# Shaping an antibody against an oligo-beta-mannoside-specific phosphotransferase IIB component

The surface this antibody Fv covers is a patch of helices and loops, where exposed hydrophobic side chains sit beside charged ones. It belongs to the oligo-beta-mannoside-specific phosphotransferase enzyme IIB component from Bacillota.

Target: MNILLACASGMSTSLVVKKMQEAAKQRGIDCKIWAVSQDVVEEEMKKADVLLIGPQMRFLKGKLEAKASEFGVKIDVIKPLDYGRCDGNAILNTAMSMLGK

Starting antibody: VH: EVQLVQSGAEVKKPGESLKISCKGSGYTFTFYVDGWVRQMPGKGLEWMGLIQHEINHIEYSPSFQGQVTISADKSITTAYLQWSSLKASDTAMYYCARFELDVYPDTLSWGQGTLVTVSS VL: DIVMTQTPLSSPVTLGQPASISCRSSQSLVDSNGTIYLSWLQQRPGQPPRLLIYEASNRDSGVPDRFSGSGAGTDFTLKISRVEAEDVGVYYCMQDLELPFTFGGGTKVEIK

Predicted complex (target, then binder):
């Protein structure tokens, strides 16, 4: 499964991706997890099954959801607490739940 | 404590332009959204639109799209609401509101309001 | 747009008596994370709006504990346990789940 993240802040997003990749490896989950900046997310989401956006971008959800629906991409906002803690396992669980896994 | 200070009351005639401001004084967070709310005399609150300057995002409520321009100057933490040609029906109190998004829980602050009176 | 329906329109109350204000949304205000995007605002006569309650039940800083919020999904309630003279004003519910943000029509609380 392909999990895309997008946030306004690159440093926190990179750490979140790393923590999610570590959790996936420990659990034996086969997935691709990566992040992009806000300005390329509409094009990049075509490659994803799930798009998770940072809390700072929550007011963009409506516009991105219209585009995501066109491509069959599930979209949601990362929980602020999970994002702030860089809780890779919790965020991975959210992405899996969105796909019914 | 962050306080939002709006520009002073305005008395204008139909057809005139106007730009009002909302400046954050004191401590300012990196990620925030500024919105504008109209309150017509004796009526409730109406959301007009918002600007999230950090990601260059502006969104208008459908009934205000094309009626006003929302802008900001992040260097002085100021948001603006602008009319190119005022109508008598624009007579109202205008509030700015700020959501500060890098603080959990999110905070919501209000400006003191700017009374705009448009009469011939 | 999410429609916010607020009742009653006016709540005249005897000083020291409770007040209860209802707000109903046209759709759930709870996201997949369990966050409730419902706020209550107070507008005293001649003053700007003030945040009272966020996420349906949490009092903002400096709000007296006689104010309480409850509810989930689409049905929300603001209660004032003992109305004081300073509580006179108009109360609004507001949703910030999705744009455009929308307000209830307001409830005027006044002393009779």
């Amino acid at each position: 499964m392909n999990i895309l993240l997008a946030c306004a802040s690159g440093m926190s997003t990179s750490l979140v991706v790393k923590k999610m990749q570590e959790a996936a490896k420990q659990r034996g989950i086969d997935c691709k997890i990566w992040a992009v900046s806000q300005d390329v997310v509409e094009e990049e989401m075509k490659k994803a099954d799930v798009l998770l956006i940072g809390p700072q971008m929550r007011f963009l959800k409506g516009k991105l959801e219209a585009k995501a629906s066109e491509f069959g991409v599930k979209i949601d906002v990362i929980k602020p607490l999970d994002y702030g803690r860089c809780d890779g396992n919790a965020i991975l669980n959210t992405a899996m739940s969105m796909l019914g896994k | 404590e962050v306080q939002l200070v709006q520009s002073g009351a305005e008395v204008k005639k139909p057809g005139e332009s106007l730009k009002i401001s909302c400046k954050g004084s004191g401590y300012t967070f990196t990620f925030y959204v500024d919105g504008w709310v109209r309150q017509m005399p004796g009526k409730g609150l109406e959301w007009m639109g918002l600007i999230q300057h950090e990601i260059n995002h502006i969104e208008y409520s459908p009934s205000f799209q094309g009626q006003v321009t929302i802008s900001a100057d992040k260097s002085i933490t100021t948001a603006y609401l602008q009319w190119s040609s005022l109508k008598a029906s624009d007579t109202a109190m205008y509030y700015c509101a700020r959501f500060e998004l890098d603080v959990y829980p999110d905070t919501l602050s209000w400006g003191q309001g700017t009374l705009v009176t448009v009469s011939s | 747009d999410i429609v916010m329906t607020q009742t009653p329109l006016s709540s005249p109350v005897t000083l020291g008596q409770p007040a209860s204000i209802s707000c109903r949304s046209s759709q759930s205000l709870v996201d997949s994370n369990g966050t409730i995007y419902l706020s209550w605002l107070q507008q005293r006569p001649g003053q700007p709006p003030r945040l009272l309650i966020y996420e349906a039940s949490n009092r903002d800083s400096g709000v007296p504990d006689r104010f309480s919020g409850s509810g989930a999904g689409t049905d929300f309630t603001l209660k004032i346990s003992r109305v004081e003279a300073e509580d006179v004003g108009v109360y609004y519910c507001m949703q910030d789940l999705e744009l455009p943000f929308t307000f209830g029509g307001g409830t005027k609380v006044e002393i009779k």

H: and L: mark the antibody's heavy and light chains, each numbered sequentially, and unprefixed residues belong to the target. Every structure and outcome here reflects a model's prediction, with nothing measured at the bench.

## Design 1

Tyrosine goes in place of both H:His57, which rests on Leu60 from CDR-H2, and L:Phe101, which meets Phe59 from CDR-L3. The design comes out behind the starting antibody in the prediction. Its pose is too uncertain to show whether added bulk or a buried hydroxyl is responsible.

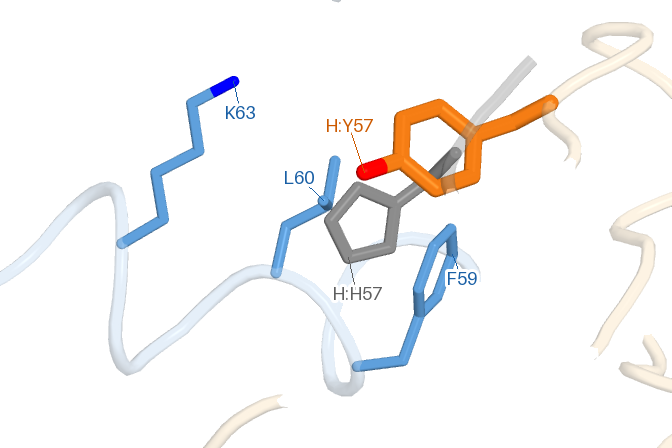
Tyrosine (orange) in place of H:His57 (gray), with target residues Phe59, Leu60 and Lys63 in blue. The close-ups each come from a single predicted structure, whose polar contacts are dashed; the discussion ignores those that don't recur across predictions.

## Design 2

This design puts histidine in place of H:Phe31, tyrosine in place of H:Val33, and tryptophan in place of H:Gln52 and L:Asn33. In CDR-H1, H:Phe31 touches Ala8 and Gln56, and H:Val33 touches Phe59. H:Gln52 hydrogen-bonds to the Gln56 backbone, while L:Asn33 in CDR-L1 bonds to the Val77 backbone and leans on Lys79.

The set is predicted to weaken binding greatly. No reliable pose emerges, though tryptophan may fit poorly where small amides reached the backbone.

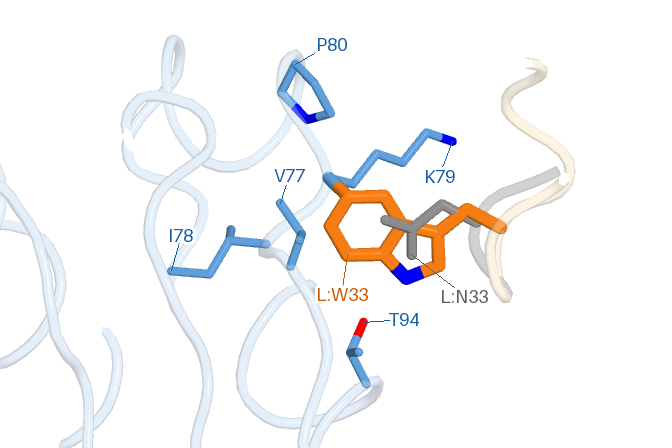
Tryptophan in place of L:Asn33, near Val77, Lys79 and Pro80.

## Design 3

Here we have phenylalanine in place of H:Ile55, threonine in place of L:Tyr37 and glutamate in place of L:Asp96. The isoleucine contacts Ala8 and Leu60, the tyrosine lies against Arg58, and the aspartate holds Arg58 by a salt bridge and a backbone hydrogen bond.

Expected affinity falls sharply. Glutamate's extra length could upset the salt bridge, but without a dependable pose that is a guess.

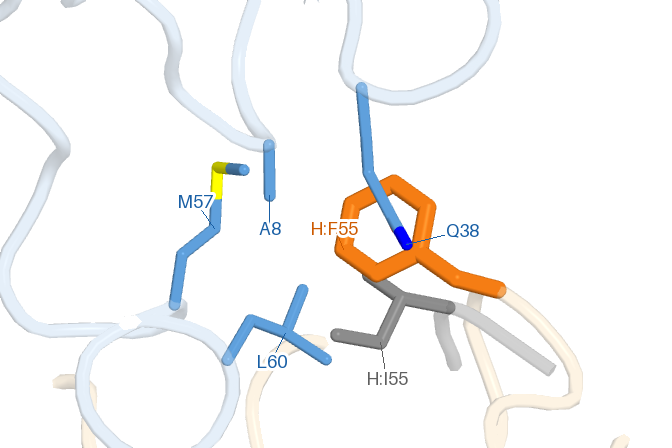
Phenylalanine in place of H:Ile55, with Ala8, Gln38, Met57 and Leu60.

## Design 4

Asparagine goes in place of H:Gln52 and L:Ser32, which hydrogen-bond to the Gln56 backbone and Asp76 respectively. With them come histidine in place of H:Ile55, on Ala8 and Leu60, and glutamate in place of L:Tyr37, on Arg58.

These substitutions are expected to reduce affinity, so the starting antibody remains the current lead. The placement is uncertain, leaving the cause open.

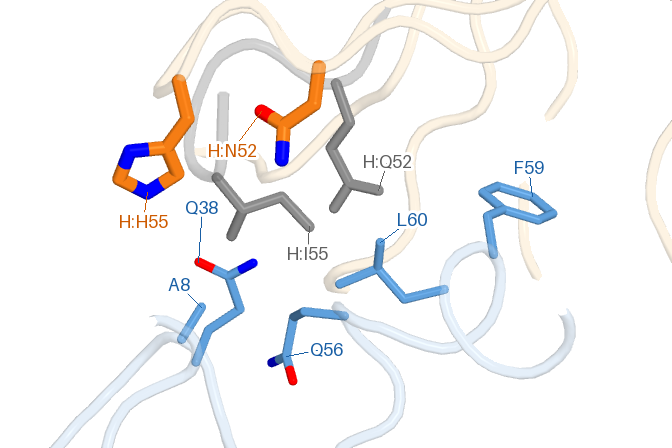
Histidine in place of H:Ile55 and asparagine in place of H:Gln52, overlaid on the earlier pose near Ala8, Gln56 and Leu60.

## Design 5

Next come aspartate in place of H:Glu54, which has no lasting target contact, and arginine in place of L:Tyr37, beside Arg58. The pair comes out ahead in the prediction and becomes the current lead.

H:Asp54 only grazes Ala8, and L:Arg37 brings a positive charge close to Arg58, so neither contact explains the gain. Neighbouring H:Ile55 now reaches Met57, which may contribute.

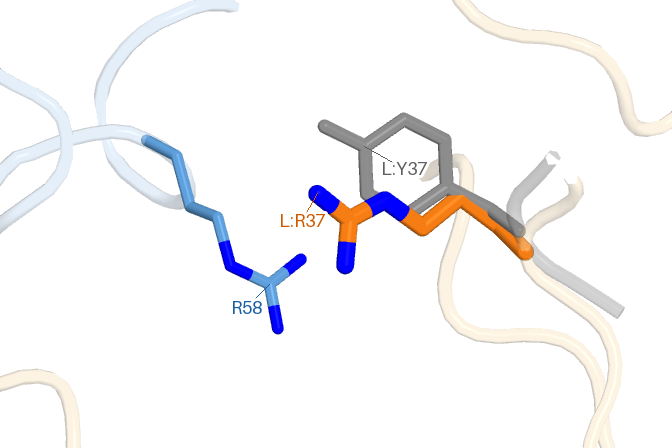
Arginine in place of L:Tyr37, beside Arg58.

## Design 6

Tyrosine in place of H:Asp106 in CDR-H3 and glutamate in place of L:Asp96 alter the salt-bridge partners of Arg58. The design also has tryptophan in place of L:Phe101, on Phe59, and valine in place of H:Ile58, which lacks a stable contact.

It falls far behind in the prediction, with no trustworthy pose. Disturbing the acids around Arg58 is a plausible cause.

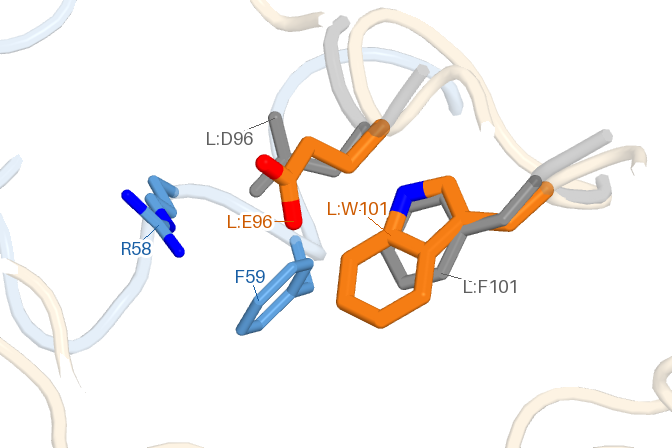
Tryptophan in place of L:Phe101 and glutamate in place of L:Asp96, with Arg58 and Phe59.

## Design 7

Tyrosine goes in place of H:Phe31, on Ala8 and Gln56, and L:Phe101, on Phe59. Asparagine goes in place of H:Gln52, the Gln56 backbone's partner, and glycine in place of H:Asp102, which has no regular contact.

Binding is predicted to weaken considerably, and the pose is unresolved. Glycine might loosen CDR-H3, or the hydroxyl at L:101, shared with design 1, might suit Phe59 poorly.

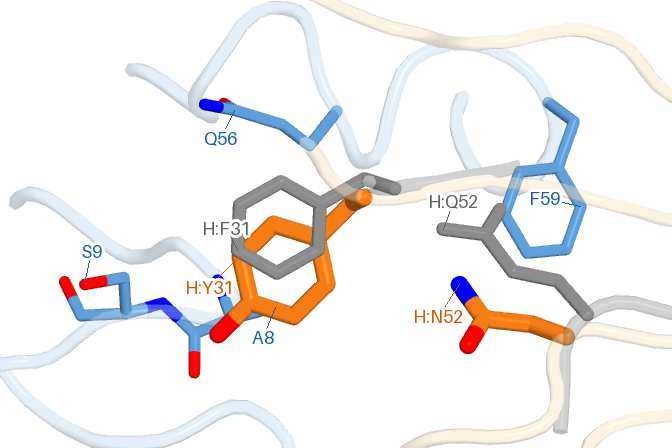
Tyrosine in place of H:Phe31 and asparagine in place of H:Gln52, with Ala8, Ser9, Gln56 and Phe59.

## Design 8

The sole substitution is tyrosine in place of H:Leu101, which sits against Gln56 and Phe59. It is expected to reduce affinity.

The tyrosine keeps those contacts, adds Pro55 and Arg58, and hydrogen-bonds to the Gln56 backbone. However, H:Asp106 loses its salt bridge to Arg58, and H:Ile55 leaves Met57. The ring seems to displace interactions worth more than those it adds.

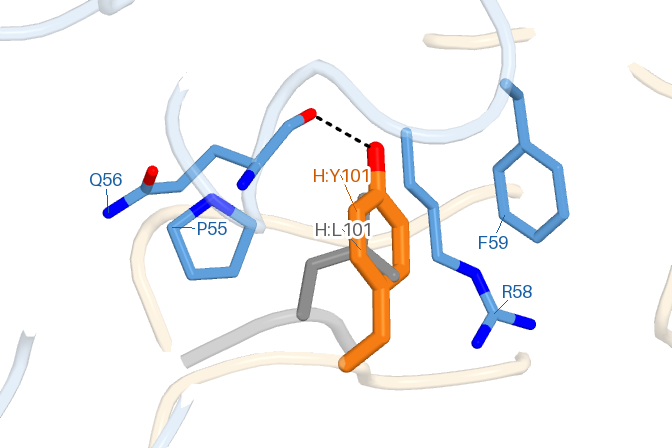
Tyrosine in place of H:Leu101, with Pro55, Gln56, Arg58 and Phe59.

## Design 9

Tyrosine goes in place of H:Phe31, on Ala8 and Gln56. At positions without consistent contacts, we also have aspartate in place of H:Val103, isoleucine in place of L:Thr35 and tyrosine in place of L:Leu97. The combination is predicted to strengthen binding and is carried forward.

H:Tyr31 keeps its packing and hydrogen-bonds to the Ser9 backbone, L:Ile35 offers Pro80 a hydrophobic partner, and L:Asn33 regains its bond to the Val77 backbone. Any of these could help. H:Asp103 and L:Tyr97 find no steady partner.

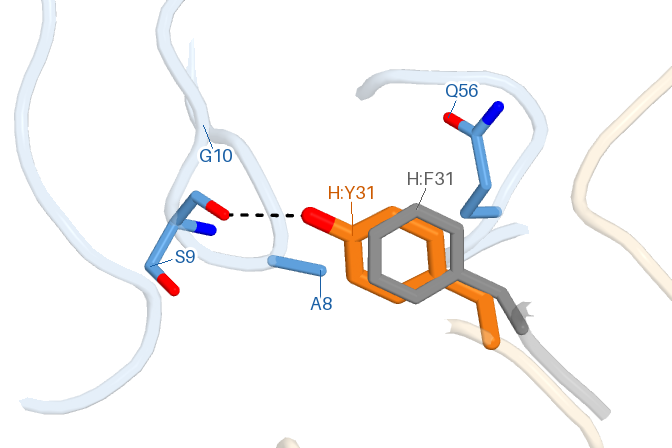
Tyrosine in place of H:Phe31, with Ala8, Ser9, Gly10 and Gln56.

## Design 10

This design has threonine in place of H:Tyr31 (on Ala8, Ser9 and Gln56), tyrosine in place of H:Val33 (on Phe59) and phenylalanine in place of H:Ile55 (by now on Gln38, Met57 and Leu60). It is expected to enhance affinity and becomes the current lead.

H:Thr31 retains only Gln56, H:Tyr33 meets Phe59, and H:Phe55 covers Ala8 and Gln38. A backbone hydrogen bond links H:Asp102 to Gln56, while H:Gln52 loses its own. Both new aromatics appeared in earlier losing designs, so perhaps the smaller H:31 makes room for them, or other substitutions caused those losses.

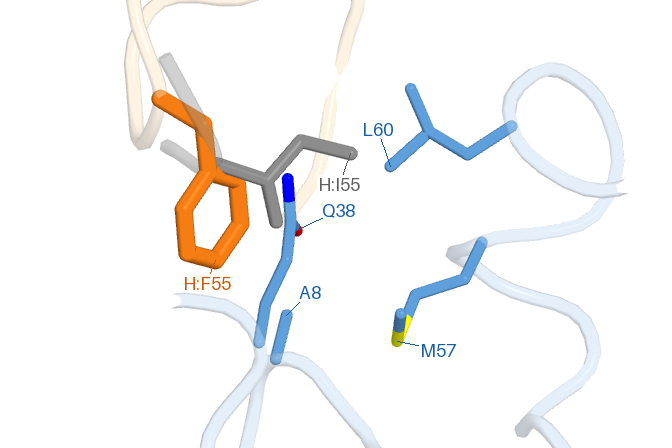
Phenylalanine in place of H:Ile55, with Ala8, Gln38, Met57 and Leu60.

## Design 11

Tyrosine goes in place of H:Asp106, which salt-bridges Arg58, glutamine in place of L:Arg37, which lies against Arg58, and methionine in place of L:Glu98, which brushes Phe59. The prediction puts this design behind.

L:Gln37 hydrogen-bonds to Arg58, but H:Tyr106 hardly reaches it, L:Met98 has no firm contact, and other contacts reshuffle. The missing salt bridge is a likely cost, as in design 8.

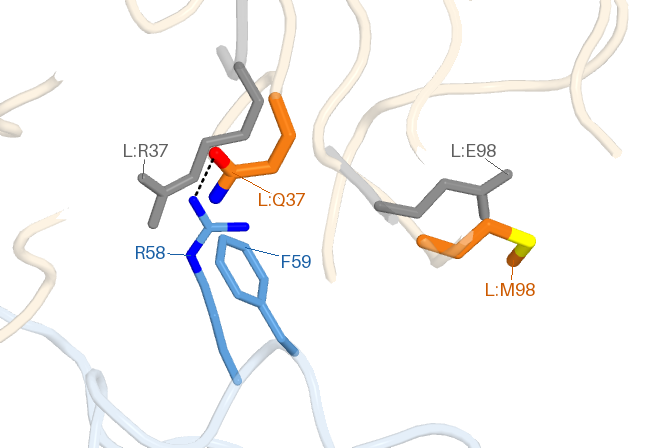
Glutamine in place of L:Arg37 and methionine in place of L:Glu98, with Arg58 and Phe59.

## Design 12

Glutamine goes in place of L:Ser32, which hydrogen-bonds to Asp76, and glutamate in place of L:Arg37, against Arg58. Together they are predicted to weaken binding greatly.

The contacts do not explain it: L:Gln32 still bonds to Asp76, L:Glu37 forms a salt bridge with Arg58, and H:Phe55 gains Asp39. Pairing opposite charges does not guarantee a better prediction.

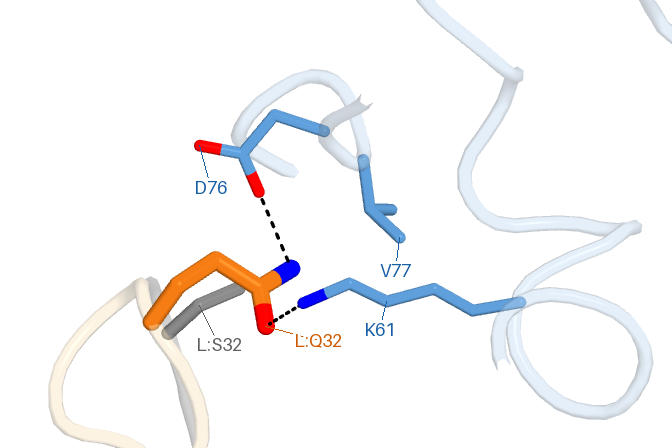
Glutamine in place of L:Ser32, with Lys61, Asp76 and Val77.

## Design 13

The only change is asparagine in place of H:Gln52, which now just skims Gln38 and Gln56. It comes out ahead in the prediction and is kept.

H:Asn52 makes no lasting contact itself, but H:Phe55 spreads onto Gln56, Met57 and Leu60. The shorter amide probably lets that ring settle. Designs 4 and 7 also carried this asparagine, but lacked H:Phe55 and had other substitutions.

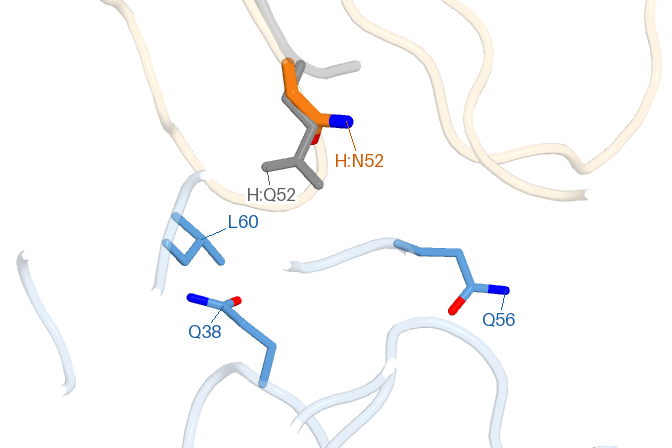
Asparagine in place of H:Gln52, with Gln38, Gln56 and Leu60.

## Design 14

Tryptophan goes in place of H:His57, which touches Phe59 and Leu60. A large loss of affinity is expected.

The new ring contacts Gln38 and Leu60 but leaves Phe59, and both H:Phe55 and H:Asp102 lose their hold on Gln56. Despite gains at H:Tyr33 and H:Leu50, the site appears to disfavor a larger ring, which also fits design 1.

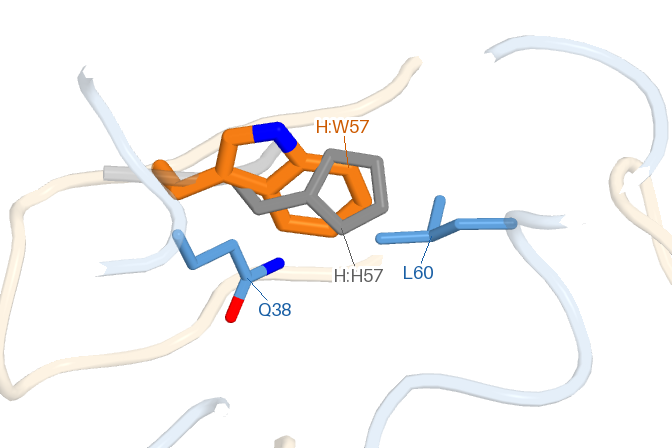
Tryptophan in place of H:His57, near Gln38 and Leu60, with the earlier binder overlaid on the new pose.

## Design 15

Tyrosine goes in place of L:Asp96, which grips Arg58 through a salt bridge and a backbone hydrogen bond. The design comes out far behind in the prediction.

The tyrosine merely brushes Arg58 and Phe59, and contacts elsewhere with Gln56 and Pro80 disappear. This suggests the aspartate helps position the whole interface.

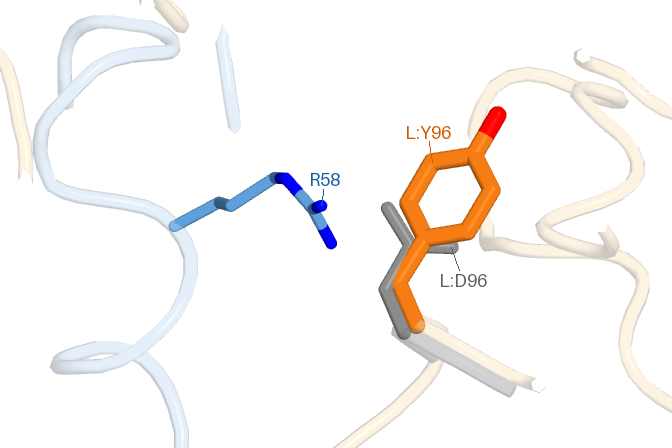
Tyrosine in place of L:Asp96, beside Arg58.

## What this target wants

Design 13 is the best overall, far ahead of the start in the prediction and with a confidently modelled interface.

Its sequence: VH: EVQLVQSGAEVKKPGESLKISCKGSGYTFTTYYDGWVRQMPGKGLEWMGLINHDFNHIEYSPSFQGQVTISADKSITTAYLQWSSLKASDTAMYYCARFELDDYPDTLSWGQGTLVTVSS VL: DIVMTQTPLSSPVTLGQPASISCRSSQSLVDSNGIIRLSWLQQRPGQPPRLLIYEASNRDSGVPDRFSGSGAGTDFTLKISRVEAEDVGVYYCMQDYELPFTFGGGTKVEIK

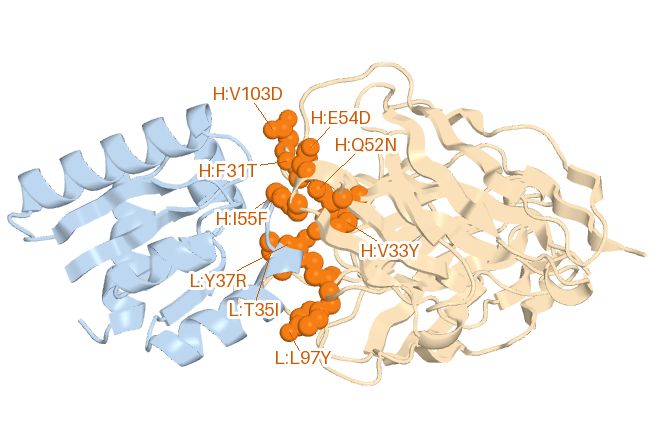
The final complex, with the target pale blue, the antibody pale orange and the substituted side chains as orange spheres.

The predictions favor short acids at L:96 and H:106 to hold Arg58. They also favor hydrophobic and aromatic side chains around Phe59, supplied by H:Tyr33, H:His57, H:Phe99, H:Leu101, L:Leu99 and L:Phe101. Phenylalanine at H:55, with a compact asparagine at H:52, covers the patch around Ala8, Met57 and Leu60. Small polar residues at L:32 and L:33 bond to Asp76 and the Val77 backbone, while L:Ile35 and H:Tyr104 cover Pro80. Arginine at L:37 persists despite its charge, though it is never tested alone.

The predictions argue against replacing either aspartate at Arg58 and against enlarging H:57 or H:101. The same may hold for L:101, which changes only alongside other positions.